# Fitting a nanobody to a helical face of a CdiI immunity protein

The nanobody covers a largely helical surface of a CdiI immunity protein domain-containing protein from Tatumella ptyseos. Leucines and a cysteine form a nonpolar patch there, bordered by lysines, glutamates and a glutamine.

Target sequence: MLSTTHIDIMIEGSLNQDFDYITGTETIDDAIDIYTKGLATQDHQDLKKEVLAFLCSDDSTIKSEFKTRYFNYFSPEEGKGLLLRVLEGLEKAEQK

Starting nanobody: EVQLVESGGGLVQAGGSLRLSCVASGIDIEENLLAWYRQPPGNERDWVATIKKGTTVYADSVKGRFTVSRDNAKNTLYLQMNSLEPEDTATYYCWDLENEIWGQGTLVTVSS

Structure prediction before any mutation:
């Protein structure tokens, strides 16, 4: 069973239709970088664990979960790409 | 060529321990997302655990009993399995997300 508590907070709170207003950025890519850079250490690790576990689902499962959980925010087809991009942002933040 | 080779499976009594190995070729185990899966007899393949750099994640069914580690010098991923139960009986596979490649599997049988 996948835990999505931290992914929910990220998508619903920052990477929604108002992401540019909320994060002060013009692109979703920049919003992801701002969000992941700004996480406290524990939230960073918790989000990373959820993303890693979610990515271990097959592609049809990822699409289905995005359709069920995040249909107002991202299409099912965008789900895996979003998770990979968030992981990239998290790892980029770790190197600083 | 990217290749993953699992080993270390065998027959063990309930309560026992085993350590599985996954030797990687053509990839850097420190950089890639690597996972352990298992396929119980007659059932579908289930996710067990994932590692990417310094972060590990476990399925609830194995949390506290299984530990993933790696030896970068040997390019080898390990799964330490403790307190084994009959329901842990399965063929265990390692998997690489970036290359979408599976190993051949190693069979673990846990007798009651």
């Amino acid at each position: 069973m996948l835990s999505t508590t931290h992914i929910d907070i990220m998508i619903e709170g920052s990477l929604n239709q108002d992401f540019d207003y909320i994060t002060g950025t013009e692109t979703i890519d920049d919003a992801i970088d701002i969000y992941t850079k700004g996480l406290a250490t524990q939230d960073h690790q918790d989000l990373k664990k959820e993303v890693l576990a979610f990515l271990c689902s097959d592609d049809s499962t990822i699409k289905s979960e995005f359709k069920t959980r995040y249909f107002n925010y991202f299409s099912p087809e965008e789900g895996k790409g979003l998770l990979l991009r968030v992981l990239e942002g998290l790892e980029k933040a770790e190197q600083k | 060529e990217v290749q993953l080779v699992e080993s270390g499976g065998g027959l063990v009594q309930a309560g026992g321990s085993l350590r599985l190995s996954c030797v990687a070729s053509g990839i850097d185990i420190e950089e890639n997302l690597l996972a352990w899966y298992r396929q119980p007899p007659g059932n579908e393949r289930d996710w067990v655990a994932t590692i990417k750099k310094g972060t590990t994640v476990y399925a609830d069914s194995v949390k506290g009993r299984f530990t993933v580690s790696r030896d970068n010098a040997k390019n080898t991923l390990y799964l330490q399995m403790n307190s084994l139960e009959p329901e842990d009986t399965a063929t265990y596979y390692c998997w690489d997300l970036e290359n979408e490649i599976w190993g051949q599997g190693t069979l673990v049988t846990v007798s009651s």

Numbering runs sequentially along each chain, rather than by an antibody scheme. All structures and binding outcomes here are computational estimates, and none has been measured.

At the start, the binder's CDR2 lies against target Q45, K48, K49, L52, C56, L87 and E91, while CDR1 and CDR3 reach the nonpolar patch. Binder framework residues Y37 and W47 rest on target C56, with Y37 also hydrogen-bonding to its backbone. Each step edits the working design, the best nanobody so far.

## Step 1: K52H and K53L

Both of these CDR2 lysines form salt bridges with target E91, and K52 also lies against target L52 and L87. The pair of edits ranks worse, so the starting design stays. The variant has no reliable pose, though losing the charge pairing with E91 may contribute in this setting.

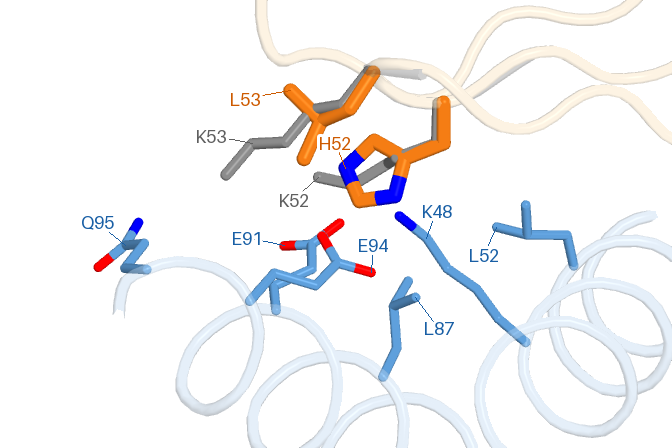
K52H and K53L are overlaid on the earlier pose near target L52, L87 and E91, with old side chains gray, new ones orange and target residues blue. These views use one predicted model apiece and draw its polar contacts as dashes; the text goes by what most predictions agree on, which may be fewer bonds.

## Step 2: T50D and V57I

In CDR2, T50 sits against target C56, and V57 against target K49 and L52. Predicted binding is greatly reduced, and both edits are dropped. No dependable pose emerges. Burying an aspartate beside the nonpolar patch could be costly, but the bulkier isoleucine might also be responsible.

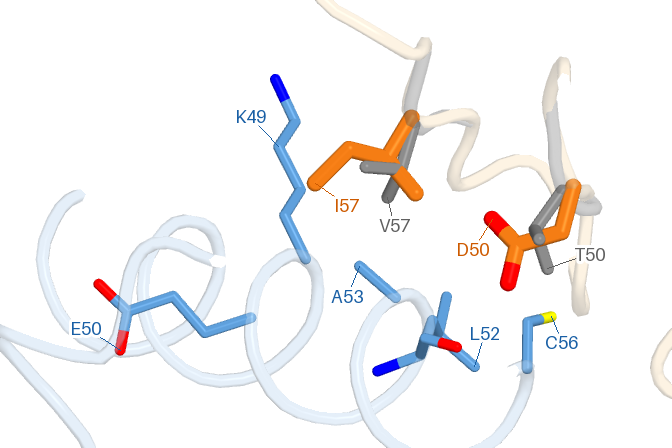
T50D and V57I are overlaid on the earlier pose beside target K49, L52, A53 and C56.

## Step 3: L33V, K52H and K53L

The lysine replacements return, joined by an edit at CDR1 L33, which touches target L52 and L55. This combination is predicted to stabilize the complex and becomes the working design.

Binder V33 keeps the contact with target L52. Binder H52 hydrogen-bonds to target K48, including through the backbone, and lies against K48, L52 and E91, while binder L53 only grazes target K48 and E94. Binder T50 gains target L52, and binder W95 loosens from C56. Since L33V is the only difference from step 1, it makes the difference in this background, perhaps because a shorter side chain lets CDR2 settle against the helix.

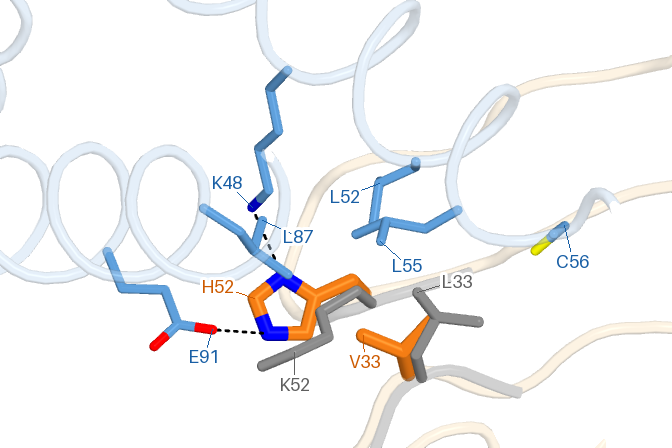
L33V and K52H are shown with target K48, L52, L55 and E91.

## Step 4: V57T and E100Q

Binder V57 now rests on target K49, and E100 in CDR3 brushes target K80. These edits are predicted to be very harmful and are discarded. Without a trustworthy pose, the cause is uncertain. Threonine puts a hydroxyl where valine offers nonpolar surface to the lysine's stalk, and glutamine removes a charge that could attract K80.

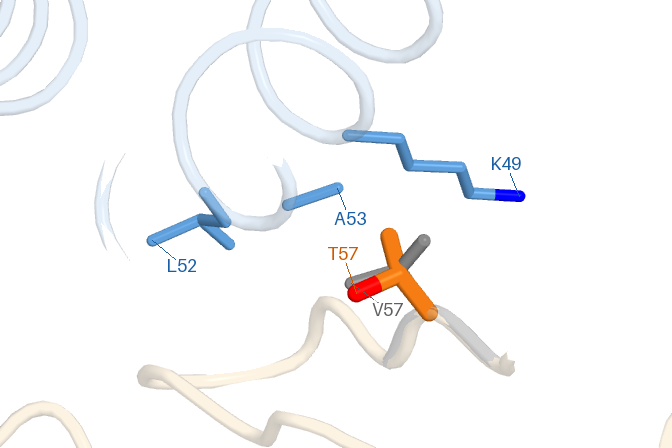
V57T is overlaid on the earlier pose near target K49, L52 and A53.

## Step 5: T56A and W95A

T56 in CDR2 makes only glancing contact with target K49, as W95 in CDR3 does with target L55 and C56. The variant ranks far worse and is set aside. It cannot be placed with confidence, and such light contacts do not explain the loss. Cutting back to alanine may remove support within the nanobody itself.

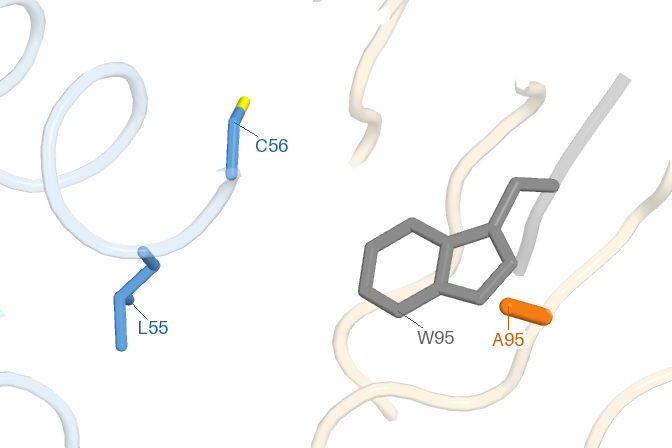
W95A is shown beside target L55 and C56.

## Step 6: E31R and T56D

E31 in CDR1 has no consistent target contact, and binder T56 just reaches target K49. Predicted binding is improved, and both edits enter the working design.

Binder R31 forms a salt bridge with target E91, while D56 still only skims K49. Binder H52 gains target L87, and binder L53 settles against E91. Both edits place a complementary charge near a charged target residue. The new salt bridge is the more visible explanation, but neither edit is tested alone.

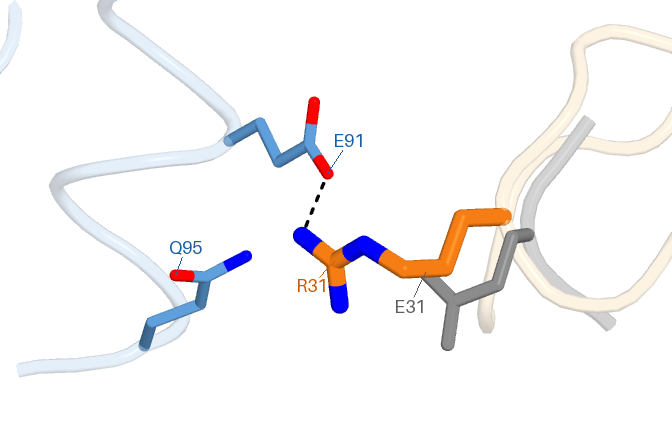
E31R is shown with target E91 and Q95.

## Step 7: L97W and E100D

In CDR3, L97 lies against target L55, whereas E100 now has no persistent partner. The pair is predicted to destabilize the complex severely and is not kept. No reliable pose shows why. The larger ring may not fit this version of the loop, or shortening the acidic side chain may alter the loop's shape.

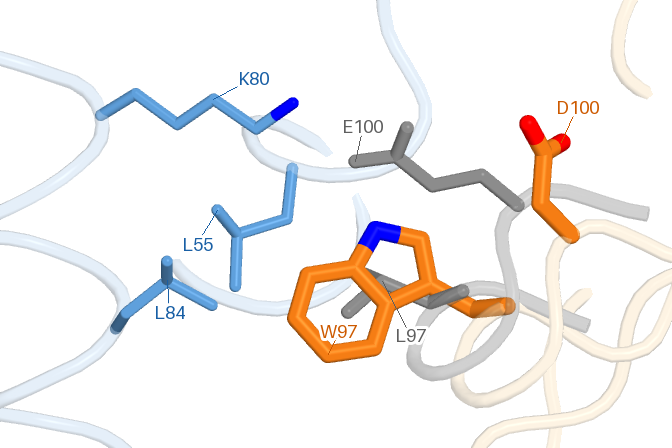
L97W and E100D are shown near target L55, K80 and L84.

## Step 8: V33I and E100D

Binder V33 touches target L52, and binder E100 has no lasting contact. This variant ranks far worse, leaving the working design unchanged.

Binder I33 reaches target L87 as well as L52, binder W95 regains C56, and D100 remains unengaged. However, binder R31 loses its salt bridge, T50 leaves target L52, and H52 loses the backbone hydrogen bond with K48. Extra bulk at position 33 may displace these neighbors, although E100D could share the blame.

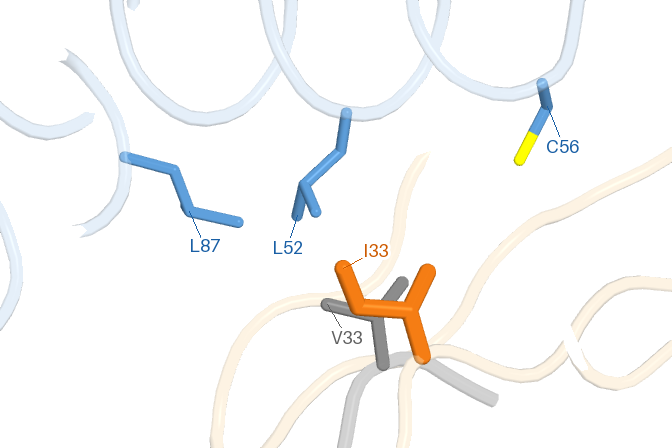
V33I is shown with target L52, C56 and L87.

## Step 9: R31H and V33L

Binder R31 pairs with target E91, and V33 sits on target L52. With these replacements, predicted binding falls sharply, so neither is retained. The pose is uncertain. Histidine, shorter and mostly neutral, is probably a poor substitute in the salt bridge, and leucine restores the bulk that fared worse alongside binder H52 and L53 in step 1.

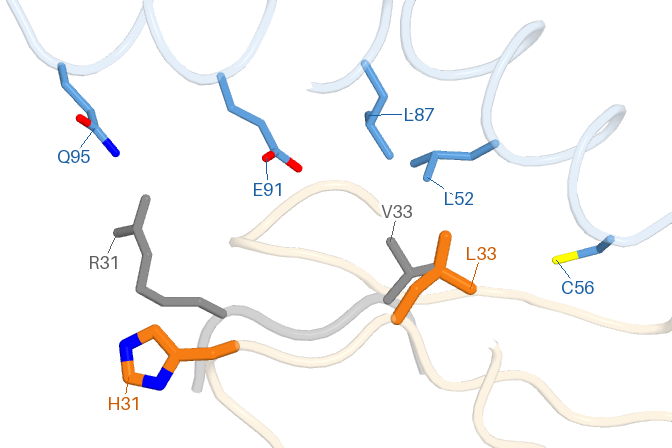
R31H and V33L are shown near target L52, L87 and E91.

## Step 10: L53R and L97Y

Binder L53 rests against target E91, and binder L97 against target L55. Together the edits are predicted to be strongly harmful, and they are dropped.

Binder Y97 keeps L55 and adds target L84, but R53 merely brushes target K48, E94 and Q95. Binder R31 loses its salt bridge, and H52 loses target L87. Another arginine so close to R31 may disturb the arrangement around E91, outweighing any benefit from the tyrosine.

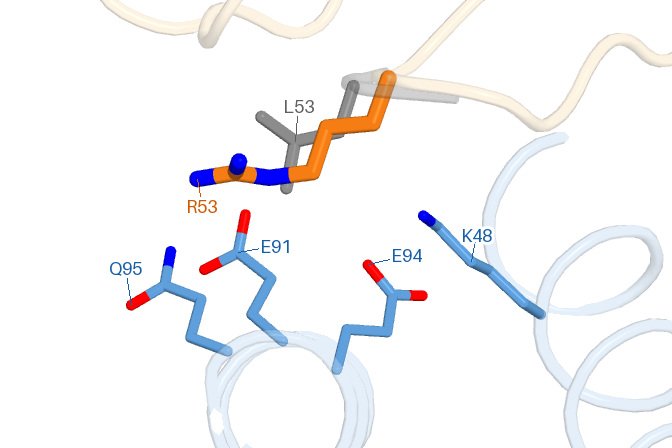
L53R is shown with target K48, E91, E94 and Q95.

## Step 11: L97W, N99Y and E100D

Of these CDR3 residues, only L97 has a steady partner, target L55. The variant ranks far worse and is not carried forward. Adding N99Y fails to rescue the pair from step 7, and again there is no convincing pose. Every variant containing E100D has fared poorly, though always in the company of other edits.

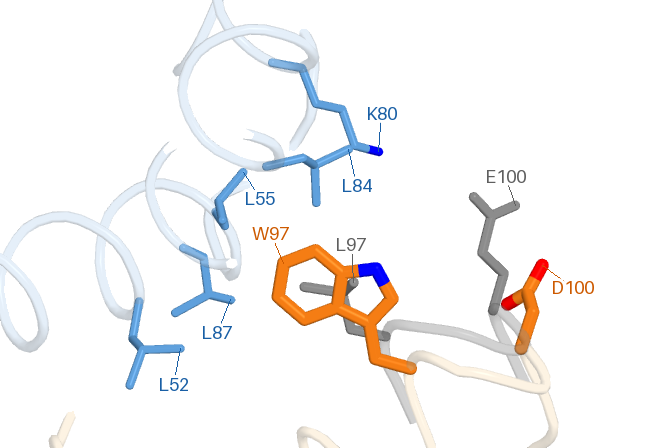
L97W and E100D are shown near target L55, K80, L84 and L87.

## Step 12: W95Y and L97S

Binder W95 lightly touches target C56, while L97 covers target L55. A large drop in predicted binding rules out this pair. The complex cannot be modelled reliably, but a small, polar serine would plausibly leave L55 uncovered. The tyrosine's share is unknown.

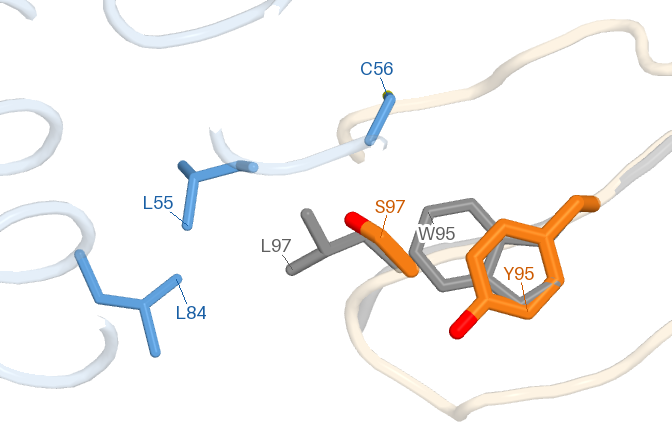
W95Y and L97S are overlaid on the earlier pose beside target L55, C56 and L84.

## Step 13: T50H and T55Q

Binder T50 contacts target L52 and C56. T55, also in CDR2, hydrogen-bonds to target Q45 and K48 and nestles against K48, K49 and L52. The edits are predicted to destabilize the complex greatly, and both threonines stay. No firm pose results. Each site probably suits a compact residue, and glutamine would carry its polar group beyond the reach of the original hydroxyl.

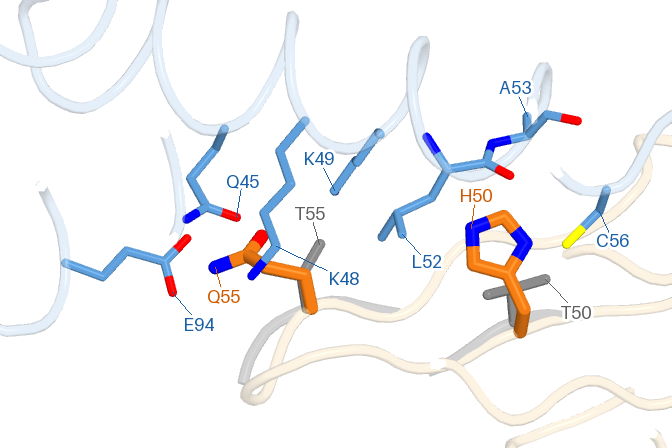
T50H and T55Q are overlaid on the earlier pose near target Q45, K48, L52 and C56.

## Step 14: W95R and L97W

Binder W95 sits at the edge of target C56, and L97 lies on target L55. These edits are predicted to be helpful, and both join the working design.

Binder W97 hydrogen-bonds to the backbone of target L55 and spreads across L55, C56 and L84, while R95 only grazes C56. Binder H52 loses target L87, and binder L53 loses its packing on E91. Tryptophan offers a broad nonpolar face plus a hydrogen-bond donor, which seems to suit this patch. Its earlier failures both included E100D and retained W95, so either keeping E100 or replacing the neighboring ring may allow it to fit.

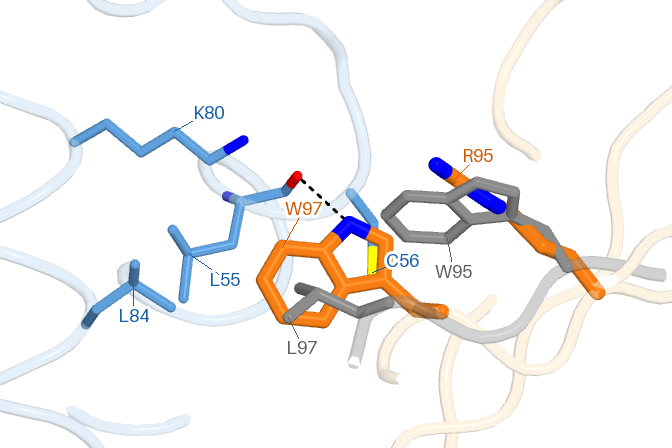
W95R and L97W are shown with target L55, C56, K80 and L84.

## Step 15: V33Y and T55Q

Binder V33 touches target L52, and T55 holds hydrogen bonds to target Q45 and K48. The result ranks far worse, and the working design stands. There is no credible pose to inspect. Tyrosine may crowd a site where leucine and isoleucine also appear in poorer variants, while glutamine may break the threonine's hydrogen bonds.

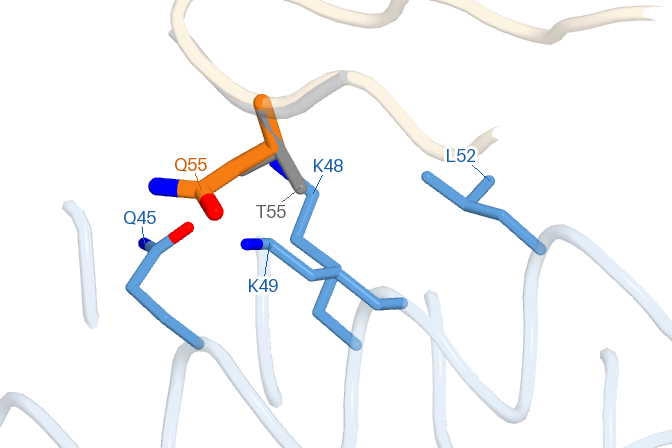
T55Q is overlaid on the earlier pose beside target Q45, K48, K49 and L52.

## Step 16: T50F and T55E

Binder T50 lies against target L52 and C56, with T55 tucked among target Q45, K48, K49 and L52. Predicted binding is much reduced, and the edits are discarded. The pose is unresolved. Glutamate might seem a good match for the lysines, but both replacements are larger than threonine, and close fit may matter more here than charge.

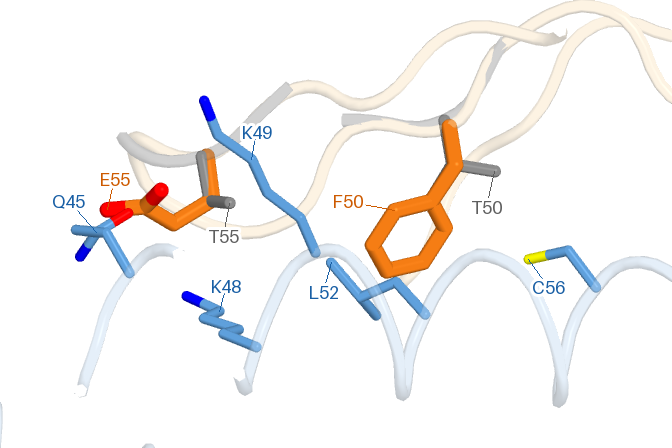
T50F and T55E are overlaid on the earlier pose near target Q45, K48, K49, L52 and C56.

## Step 17: V57E and W97A

Binder V57 rests on target K49, and W97 covers target L55, C56 and L84 while bonding to the L55 backbone. This pair is predicted to be highly harmful and is not adopted. No reliable pose remains. Alanine cannot supply the ring's coverage or hydrogen bond, and glutamate may suit the lysine's nonpolar stalk poorly.

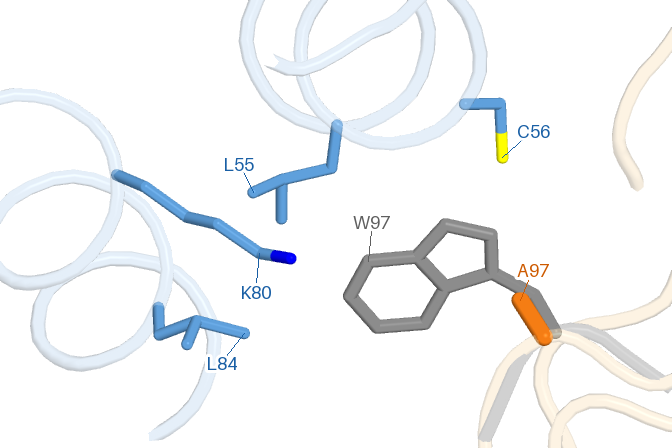
W97A is overlaid on the earlier pose beside target L55, C56 and L84.

## The resulting design

The best design is the one from step 14, carrying E31R, L33V, K52H, K53L, T56D, W95R and L97W. It ranks far better than the start, and its interface is predicted with confidence.

Final nanobody: EVQLVESGGGLVQAGGSLRLSCVASGIDIERNVLAWYRQPPGNERDWVATIHLGTDVYADSVKGRFTVSRDNAKNTLYLQMNSLEPEDTATYYCRDWENEIWGQGTLVTVSS

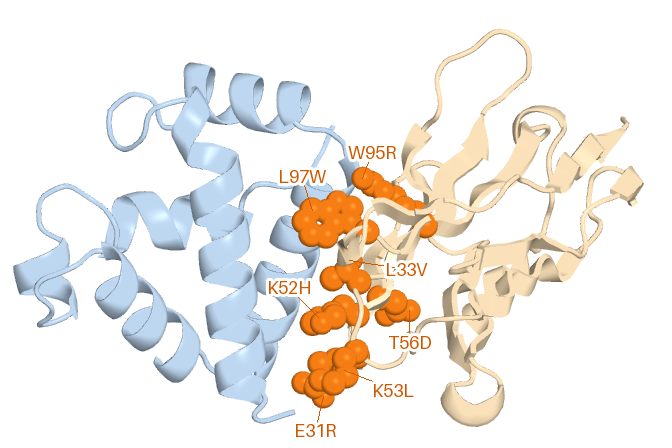
The final complex shows the target in pale blue and the binder in pale orange, with side chains that differ from the start as orange spheres.

## What this target wants from a binder

The predictions favor close nonpolar coverage of target L52, L55, C56 and L84. On the binder, that means compact V33 and T50 against L52, framework Y37 and W47 over C56, and a broad W97, here accompanied by R95. Binder Y37 and W97 also hydrogen-bond to the target backbone.

Around the rim, the predictions favor binder R31 paired with target E91, H52 hydrogen-bonded to K48, a short T55 bonded to Q45 and K48, and a nonpolar V57 against K49. Binder L53, D56 and R95 make little direct contact, and their separate contributions are unknown.

The predictions argue against extra bulk at binder positions 33, 50 and 55, small residues at 97, arginine at 53, and replacing V57 or E100. These cautions come mostly from combined edits, so they say more about the combinations than about any single residue.